# Designing a minibinder for the dicB repressor

The target is the repressor protein of division inhibition gene dicB, from Escherichia coli.

Target sequence: MLKTDALLYFGSKTKLAQAAGIRLASLYSWKGDLVPEGRAMRLQEASGGELQYDPKVYDEYRKTKRAGRLNNENHS

Starting binder: SDRETATKMFKDMVSELLKESKKIAEKYFLELRNLLLAFLNGKISFDEFMYRASAVHEKAQKEVAAEKAANQ

Predicted starting complex, target first:
């Protein structure tokens, strides 16, 4: 779930934070382009299914990030 | 950076309030700006700015909701 898609659906950062069940300040700790995985299901429900949680999106993100580290990792 | 994040949070809060109510945005603008300046001048920490600015914004949003309810 992209942060930009969620923001566009809810119309403001305050409404997005309310839908995610967090304080607005917590939204500013969100790094990268994805809504934190732990919040995506709640946002799917709050959007009536218009925003969709896809666990494969998060699995691929983690695999890509891990693969980048393995390219520079020493054995052990 | 923390400075970029704090500045962005301030701009977003003011912009969102202006979209909802010019009166309430003007009421809380100076308090939010003073919190940002306190952080940028090293008087409060980034964590303290984030906490206090969020509390001010939540109060402002409750007043927006009350204003909308009174107008229905």
């Amino acid at each position: 779930m992209l942060k930009t898609d969620a923001l566009l659906y809810f119309g403001s950062k305050t409404k997005l934070a309310q839908a995610a069940g967090i304080r607005l300040a917590s939204l500013y700790s969100w790094k990268g382009d994805l809504v934190p995985e732990g919040r995506a299901m709640r946002l799917q429900e709050a959007s009536g299914g218009e925003l969709q949680y896809d666990p494969k999106v998060y699995d691929e993100y983690r695999k890509t990030k891990r693969a980048g580290r393995l390219n520079n990792e020493n054995h052990s | 950076s923390d400075r970029e994040t704090a500045t962005k949070m301030f701009k977003d809060m003011v912009s969102e309030l202006l979209k909802e109510s010019k009166k309430i945005a003007e009421k809380y603008f100076l308090e939010l700006r003073n919190l940002l300046l306190a952080f940028l001048n090293g008087k409060i920490s980034f964590d303290e700015f984030m906490y206090r600015a969020s509390a001010v914004h939540e109060k402002a949003q409750k007043e927006v909701a009350a204003e909308k309810a009174a107008n229905q």

Every structure and every verdict on binding here comes from a prediction, not a measurement.

## The binder's first and third helices

What do H57L, E58Y and Q61Y do to the binder's third helix? The starting design, our first reference, has no reliable placement on the target, so the old residues have no contacts to report. Computed binding goes down, and the reference stays. The more hydrophobic surface leaves the placement just as uncertain.

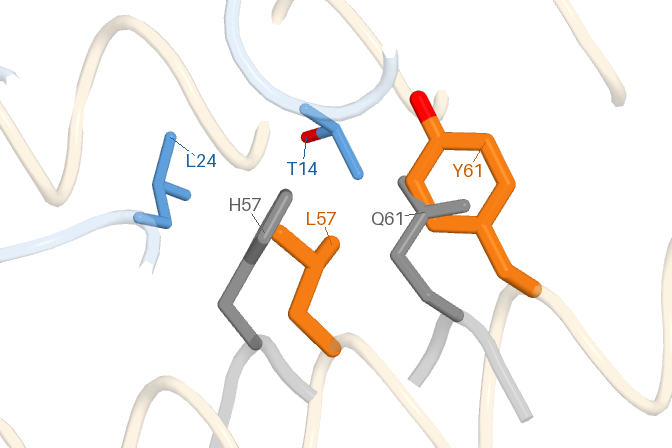
Binder changes H57L and Q61Y near target T14 and L24, with old side chains in gray, new ones in orange and target residues in blue. Each close-up shows one of several predicted models, with close polar atoms joined by dashes; the text goes by what most predictions agree on, which may be fewer bonds.

How about S54D and K59I, which add an acid and remove a positive charge on the same helix? Computed binding holds level, and neither is kept. The binder still has no clear position.

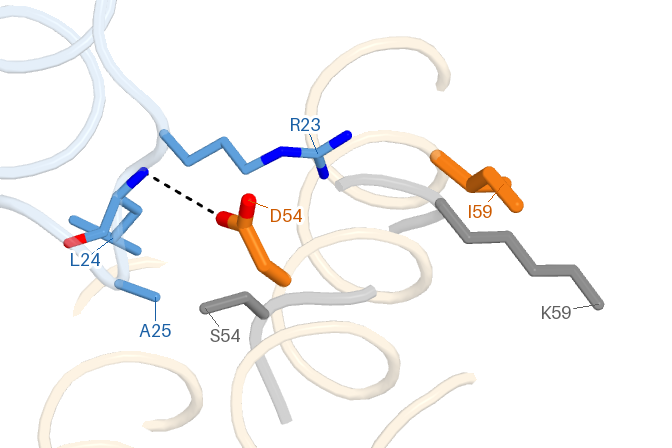
S54D and K59I with target R23, L24 and A25.

What if K8F and E16Q in the first helix join E58S in the third? Removing these charges is predicted to destabilize the complex, so the set is dropped. There are no dependable contacts to explain why.

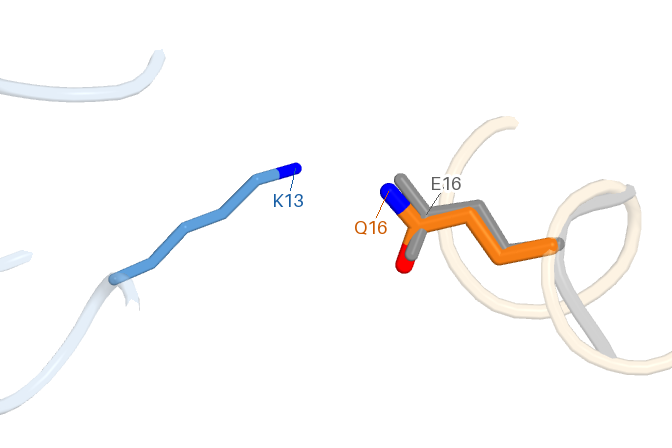
E16Q near target K13, with the old binder overlaid on the new pose.

Does E16S alone, trading an acid for a short polar side chain, make a difference? It is expected to hurt, so E16 stays. Glutamate's length or charge may matter, though the docking remains unresolved.

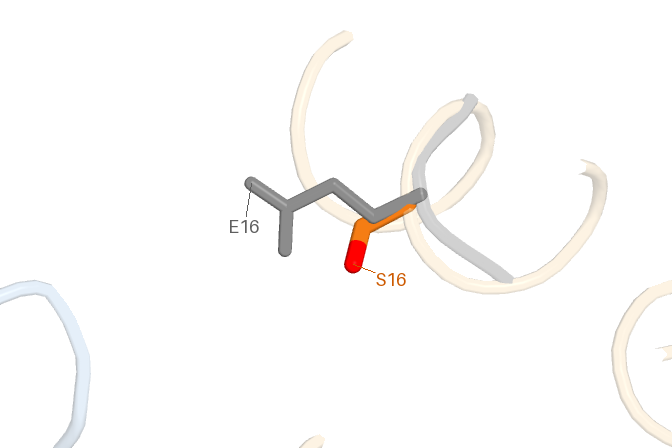
E16S, with the old binder overlaid on the new pose and no target residue close enough to show.

What comes of reversing one first-helix charge with K8E and neutralizing another with E20Q? The prediction barely moves, and the reference stands. No trustworthy binding mode emerges.

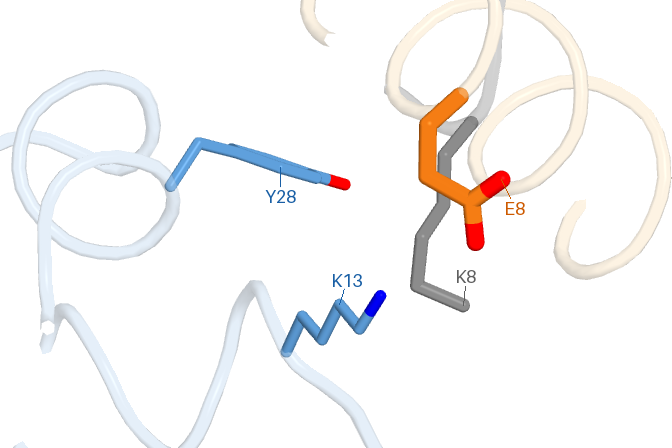
K8E with target K13 and Y28.

How does the binder respond when E16W and E58Q replace two acids with a bulky ring and an amide? Computed binding falls, and the pair is discarded. The placement is still unclear, but every round that has removed E16 so far has lost ground.

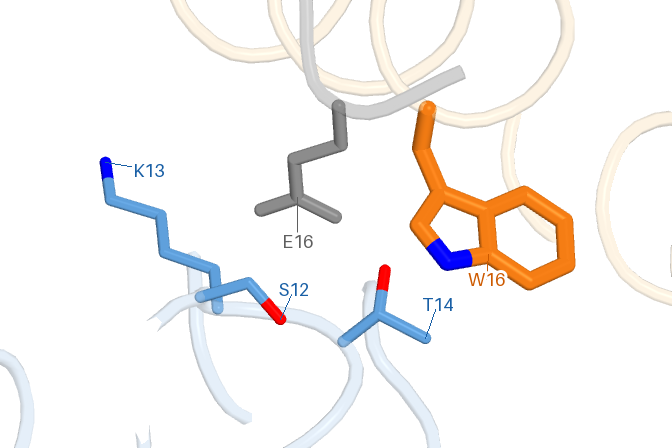
E16W with target S12, K13 and T14.

And M9K and K19T in the first helix, together with E58W in the third? These are expected to hurt and are left behind. With the geometry unsettled, the loss cannot be traced to any one change.

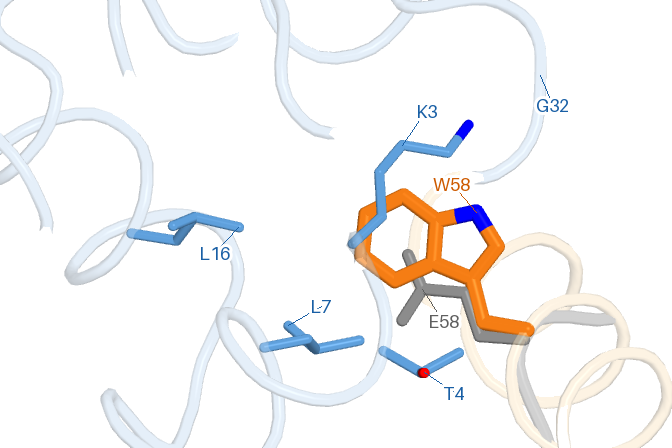
E58W with target K3, T4, L7, L16 and G32, the old binder overlaid on the new pose.

What happens with H57N alone, replacing a histidine that has no established partner? It is predicted to stabilize the complex, and this design becomes the reference. The binder now has a defined position, in which its N57 hydrogen-bonds to target T14. A compact amide can donate or accept a hydrogen bond, and it probably fits beside the threonine better than a histidine ring does. The leucine tried earlier had no such polar group.

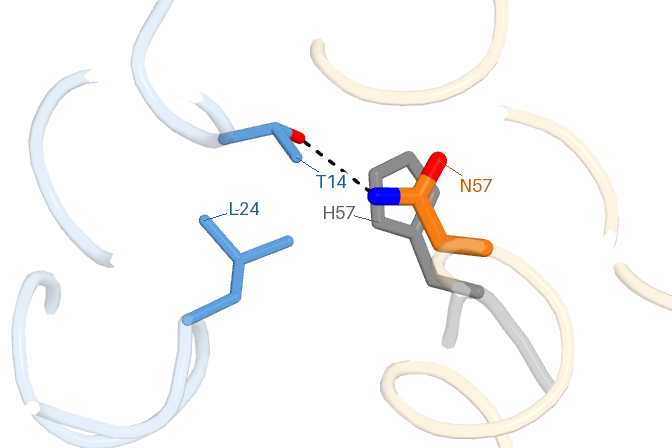
H57N with target T14 and L24.

## Around target K13 and R23

In this reference, binder K8 sits near the like charge of target K13, while binder A55 has no lasting target contact. What do K8E and A55L do? Computed binding goes up, and both are carried forward. Binder E8 forms a salt bridge with target K13 and rests against target Y28, while binder L55 finds no partner. Turning repulsion into attraction is the likely reason, though the changes are not separated. K8E brought no gain earlier, perhaps because that binder lacked N57 or also carried E20Q.

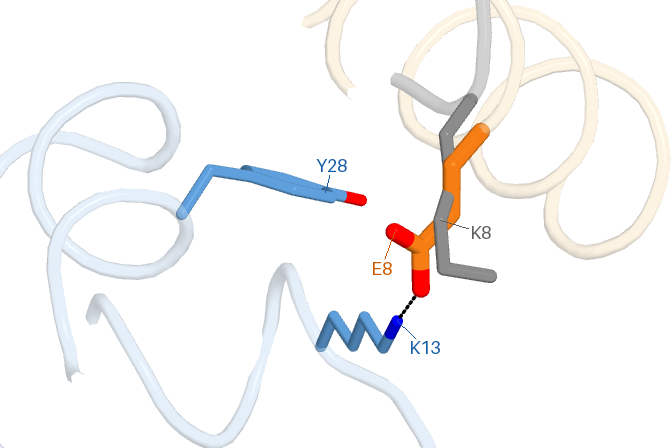
K8E beside target K13 and Y28.

What about R33L, S54D and Q61Y? Binder R33, in the second helix, makes no regular contact, S54 hydrogen-bonds to the backbone of target A25, and Q61 leans on target T14. The trio is predicted to destabilize the complex and is not kept. Binder Y61 still meets target T14, but D54 only grazes target L24, without serine's hydrogen bond. Binder M9 also loses target A25, and binder M50 loses target Y28, suggesting a looser fit across the patch.

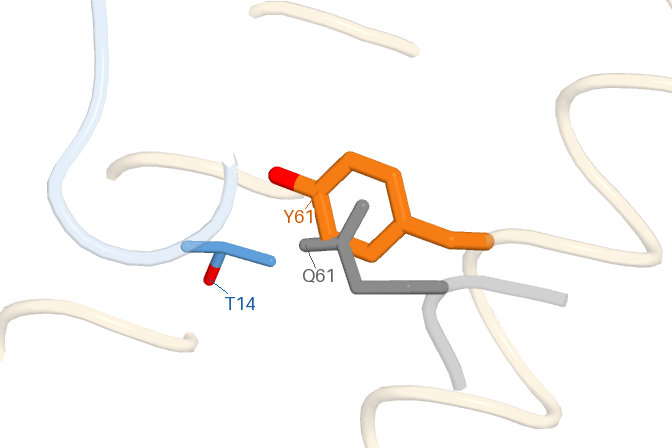
Q61Y with target T14.

Suppose S54D and Q61Y come with K59I instead, again replacing the residues at target A25 and T14, plus a lysine with no steady partner? This combination is expected to help, and it becomes the reference. Binder D54 now lies against target R23 and A25 and forms a salt bridge with that arginine, as does binder E58. Binder Y61 stays on target T14, binder D12 gains contact with target Y28, and I59 remains unengaged.

Pairing acids with the arginine plausibly explains the gain. Yet S54D has now appeared in level, losing and winning rounds, so its value seems to depend on the rest of the binder.

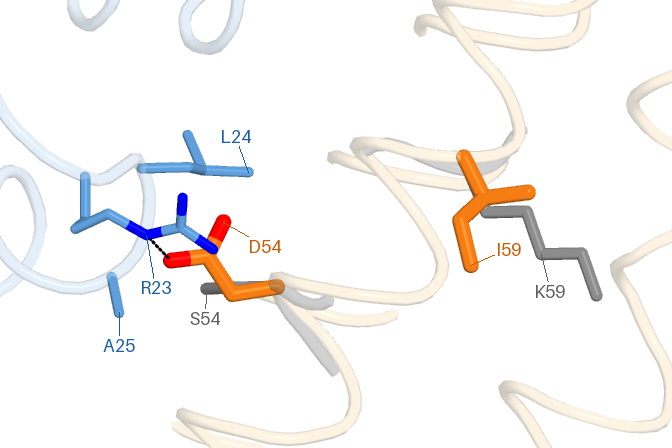
S54D and K59I beside target R23, L24 and A25.

Binder D54 pairs with target R23, while binder N57 and Y61 both meet target T14. What follows from D54H, N57D and Y61M? Computed binding drops sharply, and the reference is unchanged. The binder no longer has a reliable position. Losing the aspartate's salt bridge and the asparagine's hydrogen-bond donor could each contribute, but this round cannot divide the blame.

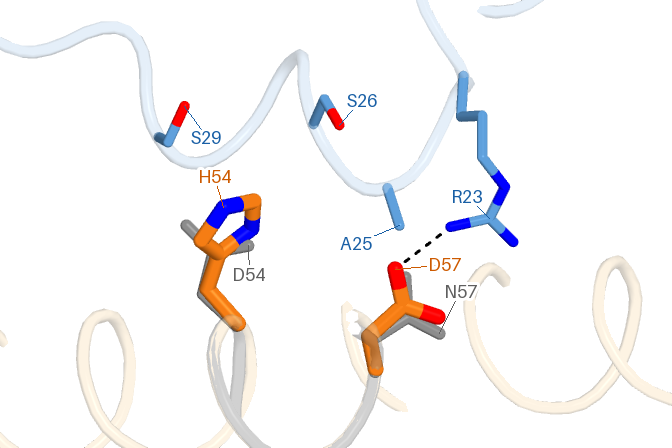
D54H and N57D with target R23, A25, S26 and S29, the old binder overlaid on the new pose.

## Along the first helix

Binder M9 nestles against target L24, A25 and Y28. What does trimming it with M9A do? Predicted binding is about the same, and M9 stays. Alanine reaches only target Y28, and binder D12 loses its packing on that ring. Meanwhile, binder D54 picks up target L24 and a hydrogen bond to the backbone of target A25, which may offset the losses.

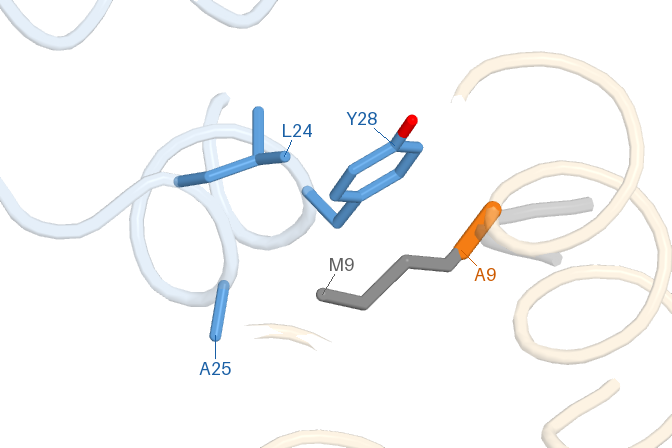
M9A with target L24, A25 and Y28.

How do E8H, K11A and K62A fare? Binder E8 pairs with target K13 and touches target Y28, whereas neither binder lysine has a persistent contact. The set is predicted to destabilize the complex and is dropped. Binder H8 merely brushes target Y28, with no salt bridge. Binder D12 also loses target Y28, and binder E58 its bridge to target R23. A mostly neutral histidine is probably a poor partner for lysine, although the alanines may share responsibility.

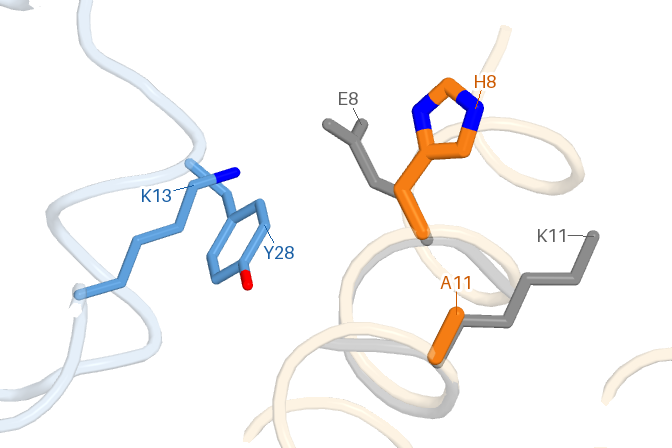
E8H and K11A with target K13 and Y28.

Binder E16 lies against target S12 and K13, hydrogen-bonding to the backbone of target K13 and T14 and to the threonine's side chain. What if E16D shortens it, while Y61M replaces the ring on target T14? This is expected to hurt, though with some doubt, and the reference stands.

Binder D16 keeps the hydrogen bonds, and M61 still touches target T14. Binder K19 and D54 gain bonds to the backbone of target G11 and A25, respectively. However, binder N57 loses its bond to target T14, and binder M9 and D12 slip off target L24 and Y28. The shorter acid may have to shift the binder to reach the same site.

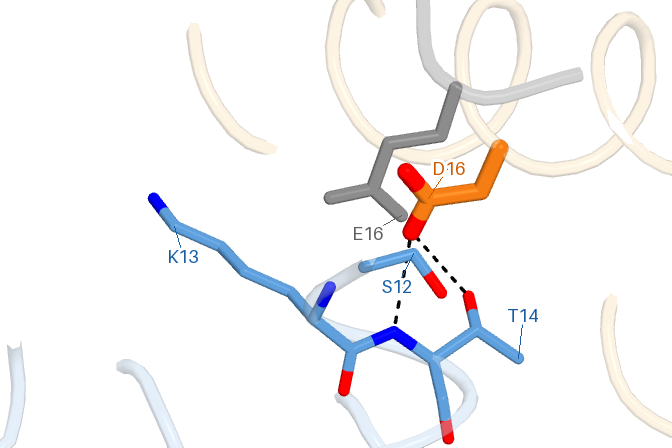
E16D with target S12, K13 and T14.

## The periphery and the patch at target T14

What is the effect of K11Y, K22P and F46H, one in each helix and all at positions without steady target contact? Computed binding rises, and all three join the reference. None of the new residues engages the target. Elsewhere, binder D54 gains contact with target L24 and a bond to the backbone of target A25, while binder D12 loses its packing on target Y28. Proline might adjust how the helices sit together, but the contacts do not establish a cause.

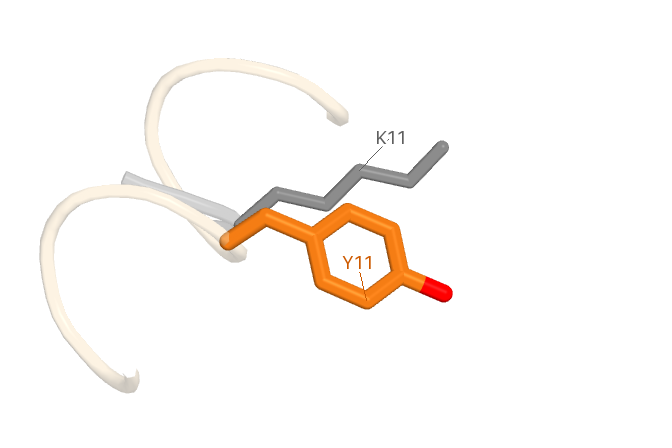
K11Y, with no target residue close enough to show.

Binder Y61 rests on target T14. Does reverting it with Y61Q matter? Computed binding is essentially unchanged, and Y61 is retained. Glutamine touches the same threonine, although binder E16 and M50 lose their packing on target K13 and A25, respectively. An aromatic ring appears unnecessary here, which suggests that Q61Y was not the main source of the earlier gain.

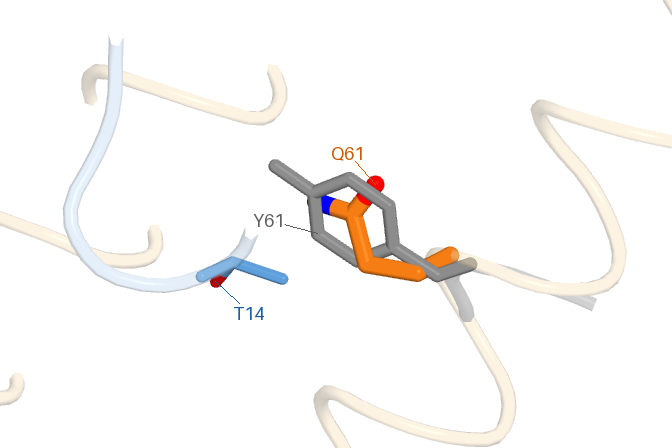
Y61Q with target T14.

What do H46F, N57D and I59A do together? Of the old residues, only N57 has a steady contact, its hydrogen bond to target T14. The changes are predicted to destabilize the complex severely, and none is kept. The binder loses its defined placement, as it did in the other round containing N57D. Aspartate has nearly asparagine's shape but adds a charge and lacks the amide donor. That makes it the leading suspect, though it is never tested alone.

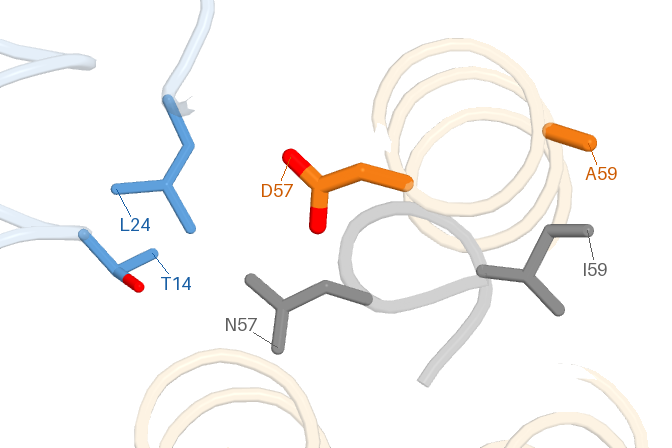
N57D and I59A with target T14 and L24.

## The whole interface

The best design carries K8E, K11Y, K22P, F46H, S54D, A55L, H57N, K59I and Q61Y. Its computed binding is far better than the starting design's, and its interface is predicted with moderate confidence.

Final binder: SDRETATEMFYDMVSELLKESPKIAEKYFLELRNLLLAFLNGKISHDEFMYRADLVNEIAYKEVAAEKAANQ

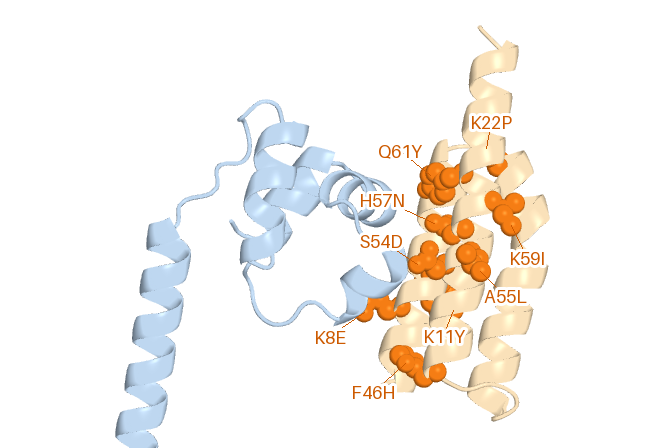
The final complex, with the target in pale blue, the binder in pale orange and side chains that differ from the start as orange spheres.

The predictions favor a binder that meets target T14 with well-fitted polar groups from its first and third helices. Asparagine at binder position 57 has the clearest support, as the only change to raise computed binding on its own. Glutamate is favored at position 16, where it bonds to that threonine and the nearby backbone.

They also favor acids opposite the target's positive charges. Binder E8 and D12 pair with target K13, binder E20 with target K15, and binder D54 and E58 with target R23. D54 also hydrogen-bonds to the backbone of target L24 and A25, and D12 to target Y28.

Binder T5, M9, M13 and M50 cover the nonpolar patch formed by target L24, A25 and Y28. Packing looks fairly forgiving where it was tested alone: position 9 accepts alanine, and position 61, over target T14, takes tyrosine or glutamine.

The predictions argue against a positive charge facing target K13, against shortening or neutralizing binder E16, and against histidine in place of the acids at 8 and 54. Much of that evidence comes from combined changes, as does the strongest warning, which is to avoid aspartate at binder position 57.